What shapes a nanobody's predicted binding to TusB

The target is TusB from Gammaproteobacteria, a subunit of a sulfur relay complex involved in tRNA modification. The binder is a 124-residue nanobody.

Target sequence: MVLHHLYGQQQLADCLALVGANDTLLIMDAGLLEVAGDALSALPCAVMLLNDTEFYGTDHSGPPVIDTSGWLELVCQHPHSMSWT

Starting nanobody: QVQLQESGGGLVQAGGSLRLSCATSTHILITHNMAWFRQAPGKEREFVAVLGPVGSGTDYANSVKNRFTISRDNAKNTVYLQMNSLKPEDTAVYYCAAKPTFKDLRRPEDYANWGQGTQVTVSS

Here is the predicted structure of the unmutated complex.
Amino acid sequence: MVLHHLYGQQQLADCLALVGANDTLLIMDAGLLEVAGDALSALPCAVMLLNDTEFYGTDHSGPPVIDTSGWLELVCQHPHSMSWT
Amino acid sequence: QVQLQESGGGLVQAGGSLRLSCATSTHILITHNMAWFRQAPGKEREFVAVLGPVGSGTDYANSVKNRFTISRDNAKNTVYLQMNSLKPEDTAVYYCAAKPTFKDLRRPEDYANWGQGTQVTVSS
């Protein structure tokens, strides 16, 4: 179980190709939702957006939004992490 | 492997309350969408409620909104369904289900992990 942190678009394709069904993908910037498009909904794993500001994209059209407290819970539950820029 | 086990069903008078529990593995509560579905005799399995991964949110079927509350207790690895103001129409087998993906959360066919179900019977 790996917690993948996606910070930028440079490694986006590599990140999406590597994530497994038992992993979690955390999107670190809302701008990446537009860049990734429908590819996120096709992934076999949990996908979440970290956003401490109010965000209306948590309905049926986008990934669930979590805050810093939720991020800490993810870190505690995943033995390994990766970062992608 | 993911295991889901429901408990807390029973017979209750109309207007009464019950709390259902769904025991889960530790990792699934944090990363998965946890849902309750129900199936009345002769009917299709229908969506009741869903709780998103940690910190994200909830959604409810219109028929149970403001009467049912889905919640979690991470220390006990358990998801709850608090059912208040019960009606005879709520009589069904209630199922807990889980999936990691965020699309189509109200569709039972999109869930691969299910409990065995618990019977709730509401008498008039």

The starting design covers a largely nonpolar stretch of TusB, including L40, V47, M48 and P64, and the helix carrying E73, L74 and Q77. Numbering runs sequentially along each chain, with no antibody scheme. All structures here are computed, so every effect on binding is a prediction rather than a measurement.

1. The first mutation is F to I at position 102 in CDR3, where the phenylalanine nestles among target L40, S41, V47 and G62 through P64. This variant's predicted binding falls far below that of the starting design, which remains the current lead. No reliable pose emerges. Isoleucine is also hydrophobic, but probably cannot cover the same surface as a flat ring.

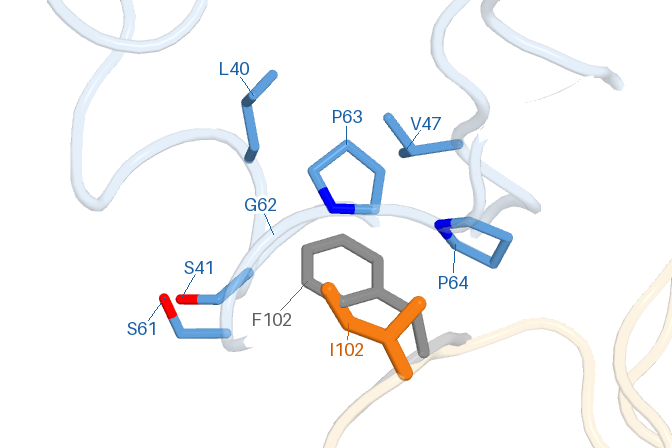
F to I at position 102 near target L40, V47 and P64, with the old side chain gray, the new one orange and target residues blue. Throughout, dashed lines are the polar contacts of just the one model drawn; a bond that most other predictions lack is treated as absent in the text.

2. Next is P to E at position 100, a CDR3 proline resting against target C45 and A46. The change appears to impair modeled binding severely. Glutamate only grazes that area, and neighboring binder T101 loses target P44. A charge probably suits this nonpolar spot poorly, and the loop may also miss proline's rigidity.

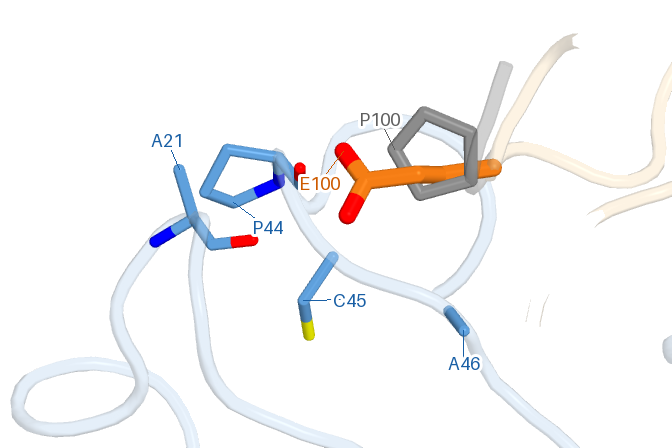
P to E at position 100, with target A21, P44, C45 and A46.

3. In CDR2, P to Y at position 53 replaces a proline lying against target M48 and P64. Predicted engagement with the target fades. Tyrosine keeps both partners and reaches target A46, but binder P100 loses that same residue, suggesting that the larger ring crowds out an existing contact.

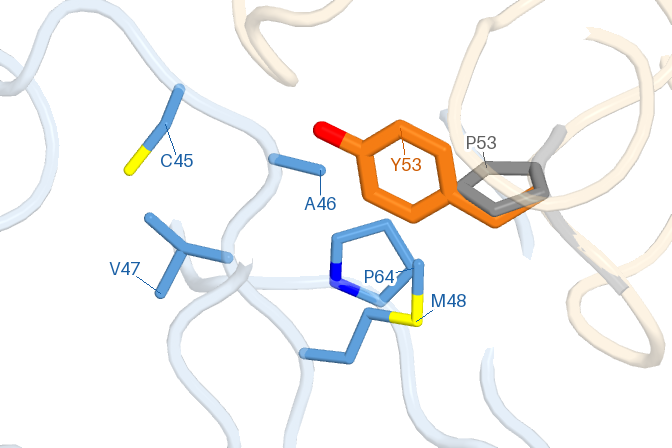
P to Y at position 53, with target A46, M48 and P64.

4. This variant combines V to L at position 54, which touches target G70 and E73, with F to A at position 102, the CDR3 aromatic. Its computed binding badly underperforms the current lead. Leucine adds target I66, while alanine holds no stable contact. Losing the ring is the likelier cause, though the pairing hides leucine's own effect.

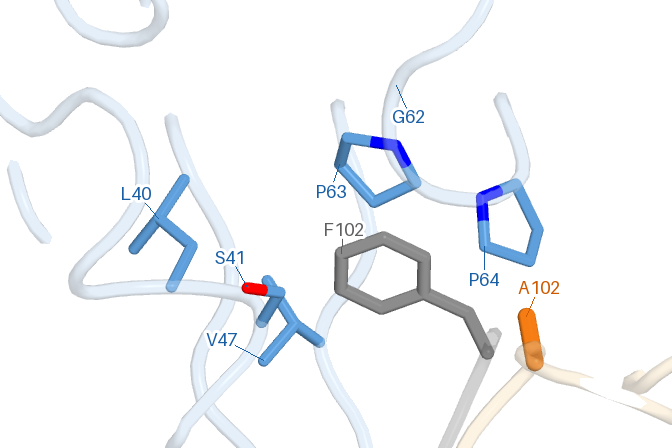
F to A at position 102, with target L40, V47, P63 and P64.

5. Here I to V at position 30 trims a CDR1 residue touching target E73, L74 and Q77, while S to R at position 56 replaces a serine skimming target P64 through I66. The pair appears to enhance modeled binding, and this becomes the current lead. Valine keeps all three partners, arginine forms a salt bridge with target D67, and binder V54 picks up target I66. The charge pair is a plausible explanation, but this variant cannot separate the mutations.

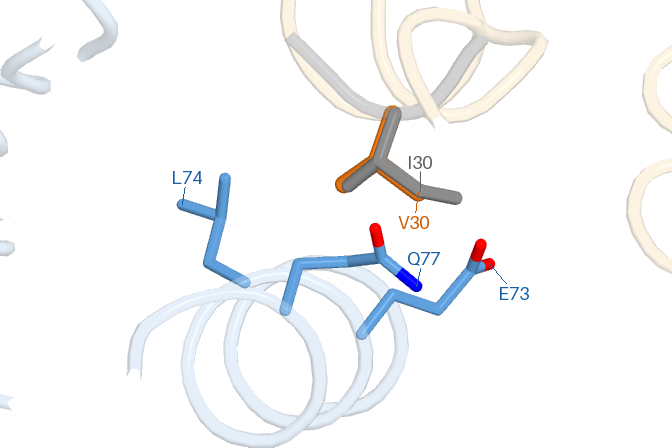
I to V at position 30, with target E73, L74 and Q77.

6. T to L at position 31, which lightly brushes target residues including M48 and L74, comes with P to E at position 100, beside target C45 and A46. Predicted engagement drops sharply, and the model finds no dependable pose. The glutamate was already damaging alone, so this says little about leucine.

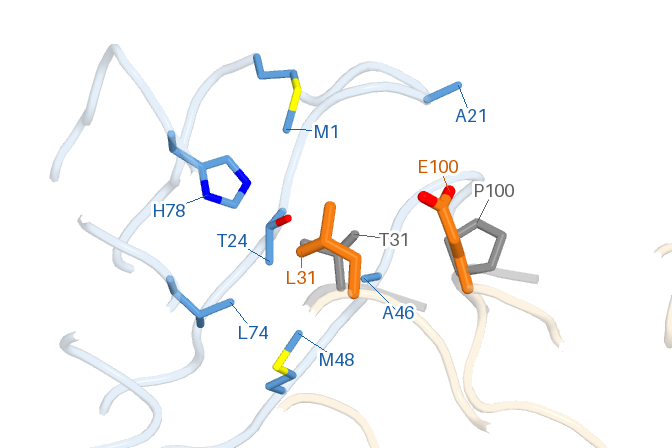
T to L at position 31 and P to E at position 100, with target A21, A46, M48 and L74.

7. P to E at position 53 is paired with F to L at position 102, changing the residues against target M48 and V47, respectively. Predicted binding trails the current lead by a wide margin. The complex has no trustworthy pose. Either a charge on a nonpolar patch or the missing ring could be responsible.

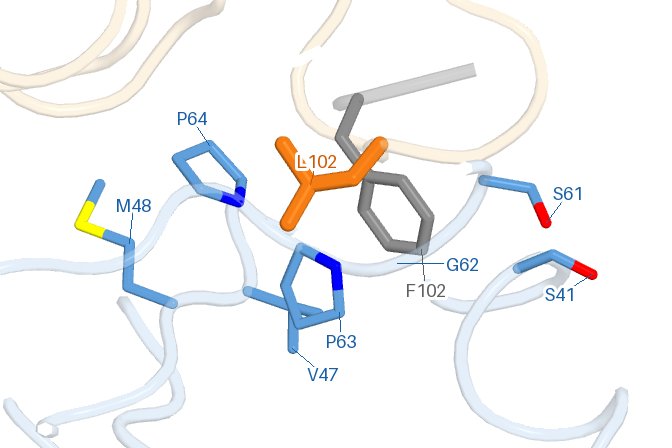
F to L at position 102, with target S41, V47, P63 and P64.

8. V to H at position 54 replaces a valine now touching target I66 and G70. In the model, this appears to weaken binding greatly. Histidine retains both partners and adds a hydrogen bond to target E73, so the contacts do not explain the decline.

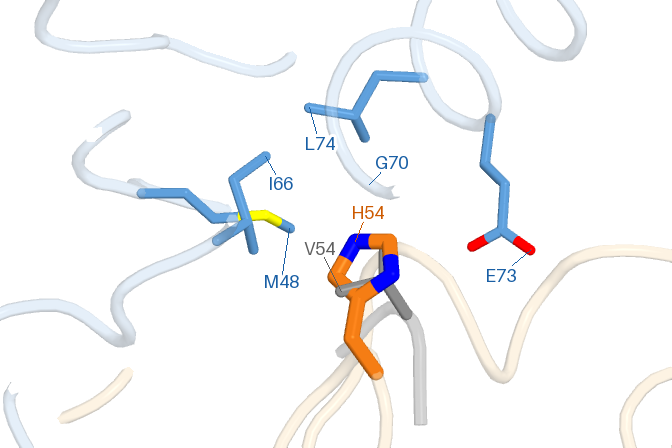
V to H at position 54, with target I66, G70 and E73.

9. V to R at position 54 changes that same valine beside target I66 and G70. Engagement is predicted to intensify, making this the current lead. The arginine keeps target G70 and forms salt bridges with target E54 and E73. Binder R56 switches from target D67 to E54, and binder L105 gains target H60, while binder V30 loses target L74 and binder R72 loses its bridge to target E73. A long, positive side chain spanning two acidic residues probably outweighs those losses.

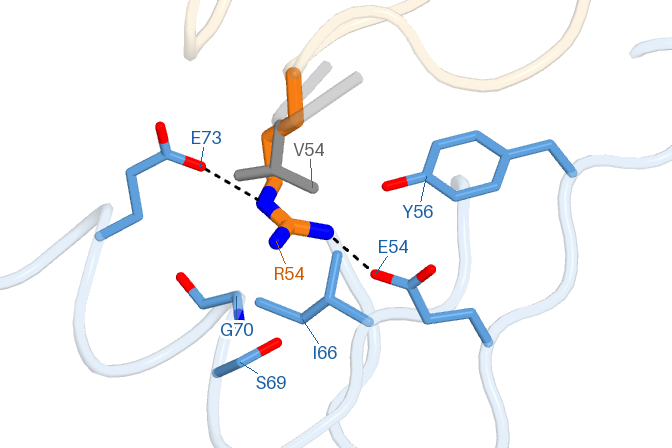
V to R at position 54, with target E54, Y56, G70 and E73.

10. G to D at position 57 alters a CDR2 glycine in faint contact with target Y56. Computed binding falls well short of the current lead. Aspartate merely grazes target H60, and binder R54 and R56 both lose their bridges to target E54. The added negative charge, or the loss of glycine's flexibility, may unsettle the loop.

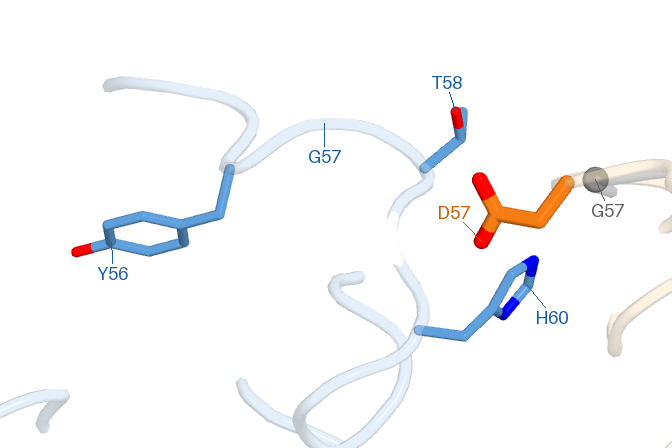
G to D at position 57, with target Y56, T58 and H60.

11. T to Q at position 31, at the fringe of target M48 and L74, accompanies F to L at position 102, against target L40, V47 and their neighbors. Together they appear to impair modeled binding heavily, leaving no credible pose. Glutamine's role is unresolved, but the result fits the other variants lacking the ring.

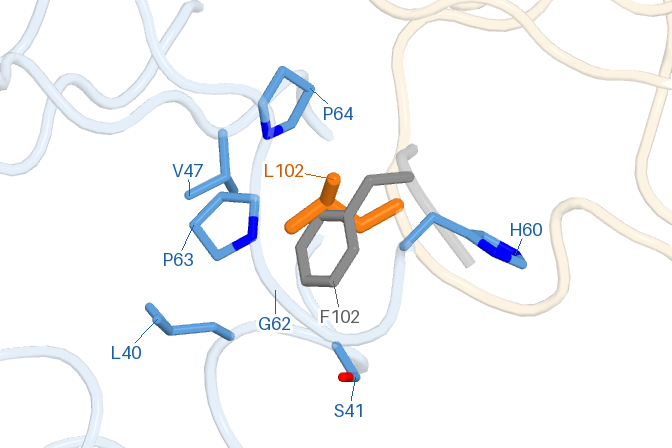
F to L at position 102, with target L40, V47, G62 and P63.

12. This variant has V to H at position 30, which touches target E73 and Q77, and R to K at position 56, which bridges to target E54 and leans on target Y56. Predicted engagement fades markedly. Histidine hydrogen bonds to target E73 and keeps Q77, and lysine preserves both of arginine's contacts. These interactions offer no clear explanation, and neither mutation can be singled out.

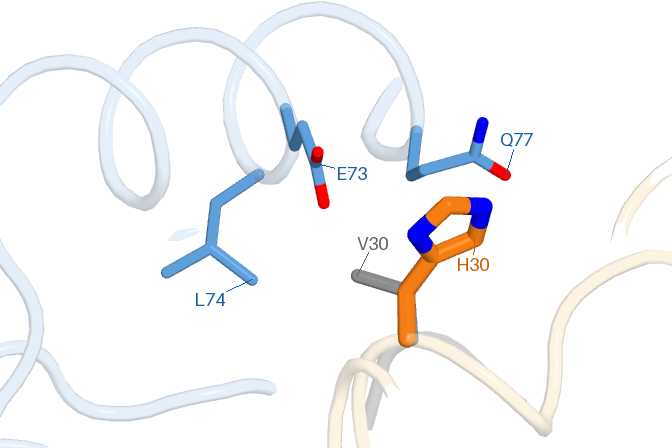
V to H at position 30, with target E73, L74 and Q77.

13. V to Y at position 30 puts a large ring in place of the valine against target E73 and Q77. Its predicted binding underperforms the current lead. Tyrosine touches the same two residues, so the contacts give no obvious reason, although the extra bulk may sit awkwardly against the helix.

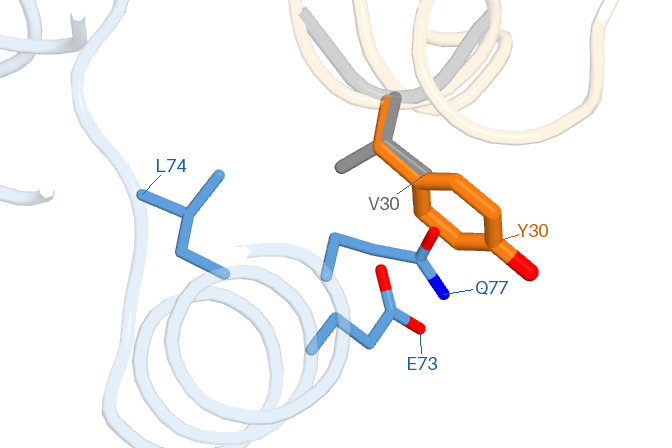
V to Y at position 30, with target E73, L74 and Q77.

14. R to D at position 54 reverses the charge of the residue bridging target E54 and E73. This appears to undermine modeled binding severely. Both bridges vanish, and aspartate instead lies against target P64 and hydrogen bonds to the backbone of target V65. Repulsion from the glutamates probably drives the shift.

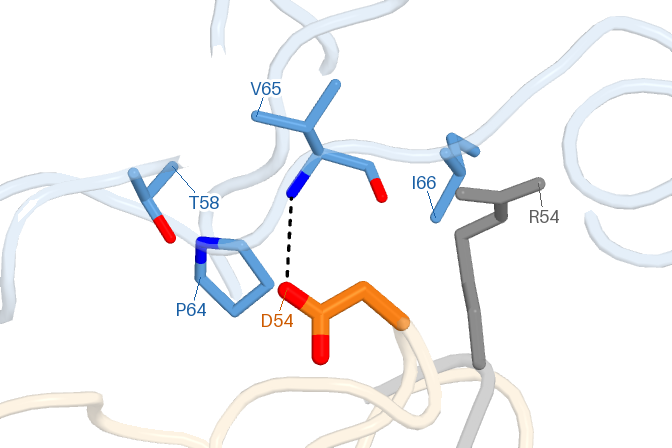
R to D at position 54, with the old binder laid onto the new pose near target T58, P64, V65 and I66.

15. H to S at position 27, now only just touching target Q77, joins R to H at position 56, the partner of target E54 and Y56. Computed engagement declines steeply. Serine stays marginal, histidine only skims target V65, and binder R54 also loses target E54. The shorter, mostly neutral histidine is the likelier cause, though it is not tested alone.

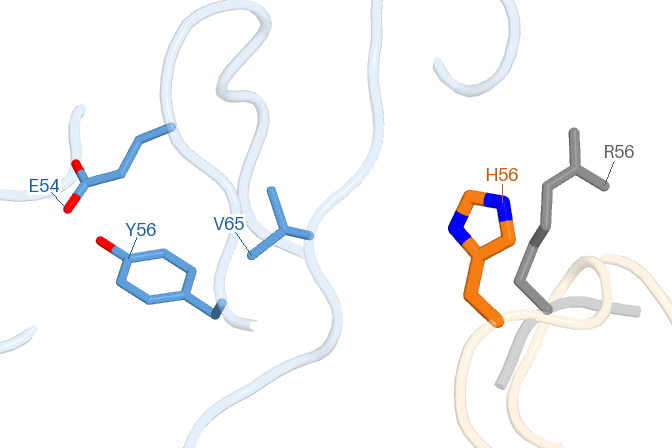
R to H at position 56, with target E54, Y56 and V65.

16. L to Y at position 105 changes the CDR3 leucine resting on target H60. Predicted binding lags far behind the current lead. Tyrosine moves to target T58, hydrogen bonding to its backbone, while binder T101 loses target P44. Accommodating the ring may pull CDR3 out of place.

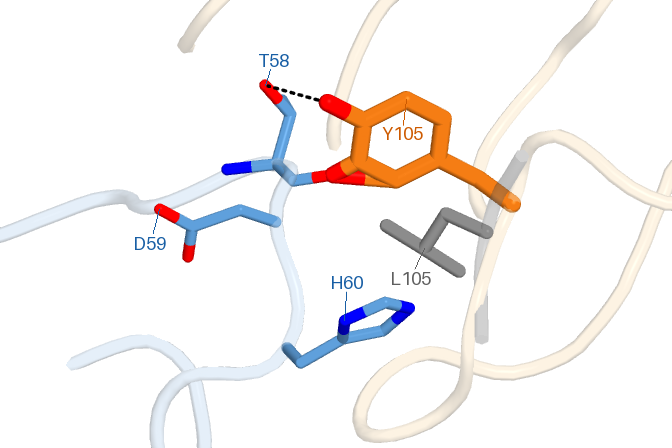
L to Y at position 105, with target T58, D59 and H60.

17. P to I at position 53 swaps the proline against target M48 and P64 for a branched hydrophobe. Modeled binding appears to suffer greatly. Isoleucine keeps both partners, but binder R54 and R56 leave target E54, with binder R54 turning to target D67. Proline may hold CDR2 in a shape that aims the arginines.

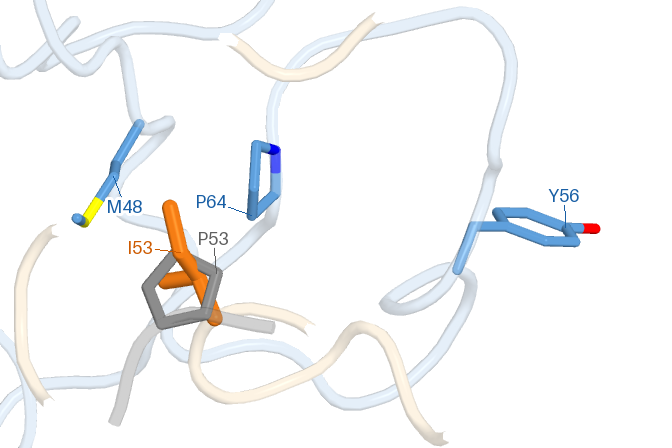
P to I at position 53, with target M48, Y56 and P64.

18. R to S at position 56 restores the original residue in place of the arginine touching target E54 and Y56. Predicted engagement falls off sharply. Serine just brushes target P64, binder R54 loses target E54, and binder L105 loses target H60. This single mutation shows that the current lead depends on binder R56, probably in part because it supports the neighboring contacts.

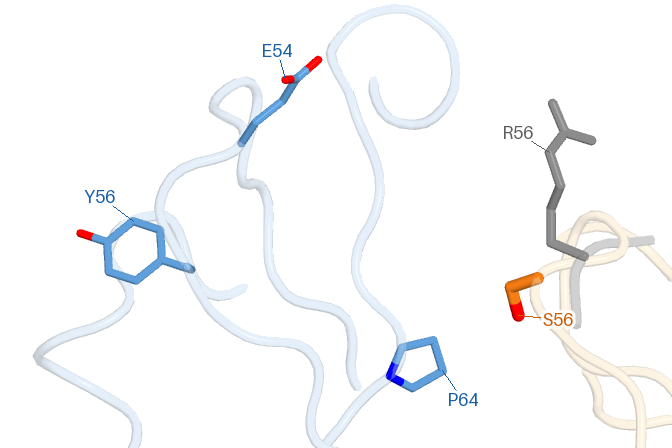
R to S at position 56, with target E54, Y56 and P64.

The best design overall is variant 9, carrying I to V at position 30, V to R at position 54 and S to R at position 56. Its predicted binding is far better than the starting design's, and its interface is modeled with confidence.

Final nanobody: QVQLQESGGGLVQAGGSLRLSCATSTHILVTHNMAWFRQAPGKEREFVAVLGPRGRGTDYANSVKNRFTISRDNAKNTVYLQMNSLKPEDTAVYYCAAKPTFKDLRRPEDYANWGQGTQVTVSS

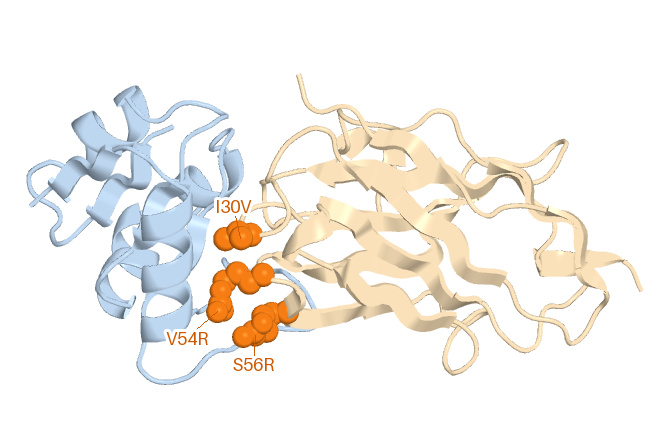
The final complex, with the target pale blue, the binder pale orange and the side chains that differ from the start as orange spheres.

For this target, the predictions favor a nonpolar core flanked by positive charge. In CDR3, keep phenylalanine at 102 against target L40, V47 and the loop around P63, proline at 100 against target C45 and A46, and leucine at 105 against target H60. In CDR2, they favor proline at 53 over target M48 and P64, arginines at 54 and 56 facing target E54, with the first also reaching E73, and glycine at 57. A modest hydrophobe suits position 30, though valine is never compared with isoleucine alone.

The predictions argue against acidic residues at 54, 57 or 100, tyrosine at 30, 53 or 105, and giving up the ring at 102. An added hydrogen bond is not enough to justify a mutation, since several variants gain one and still have weaker predicted binding.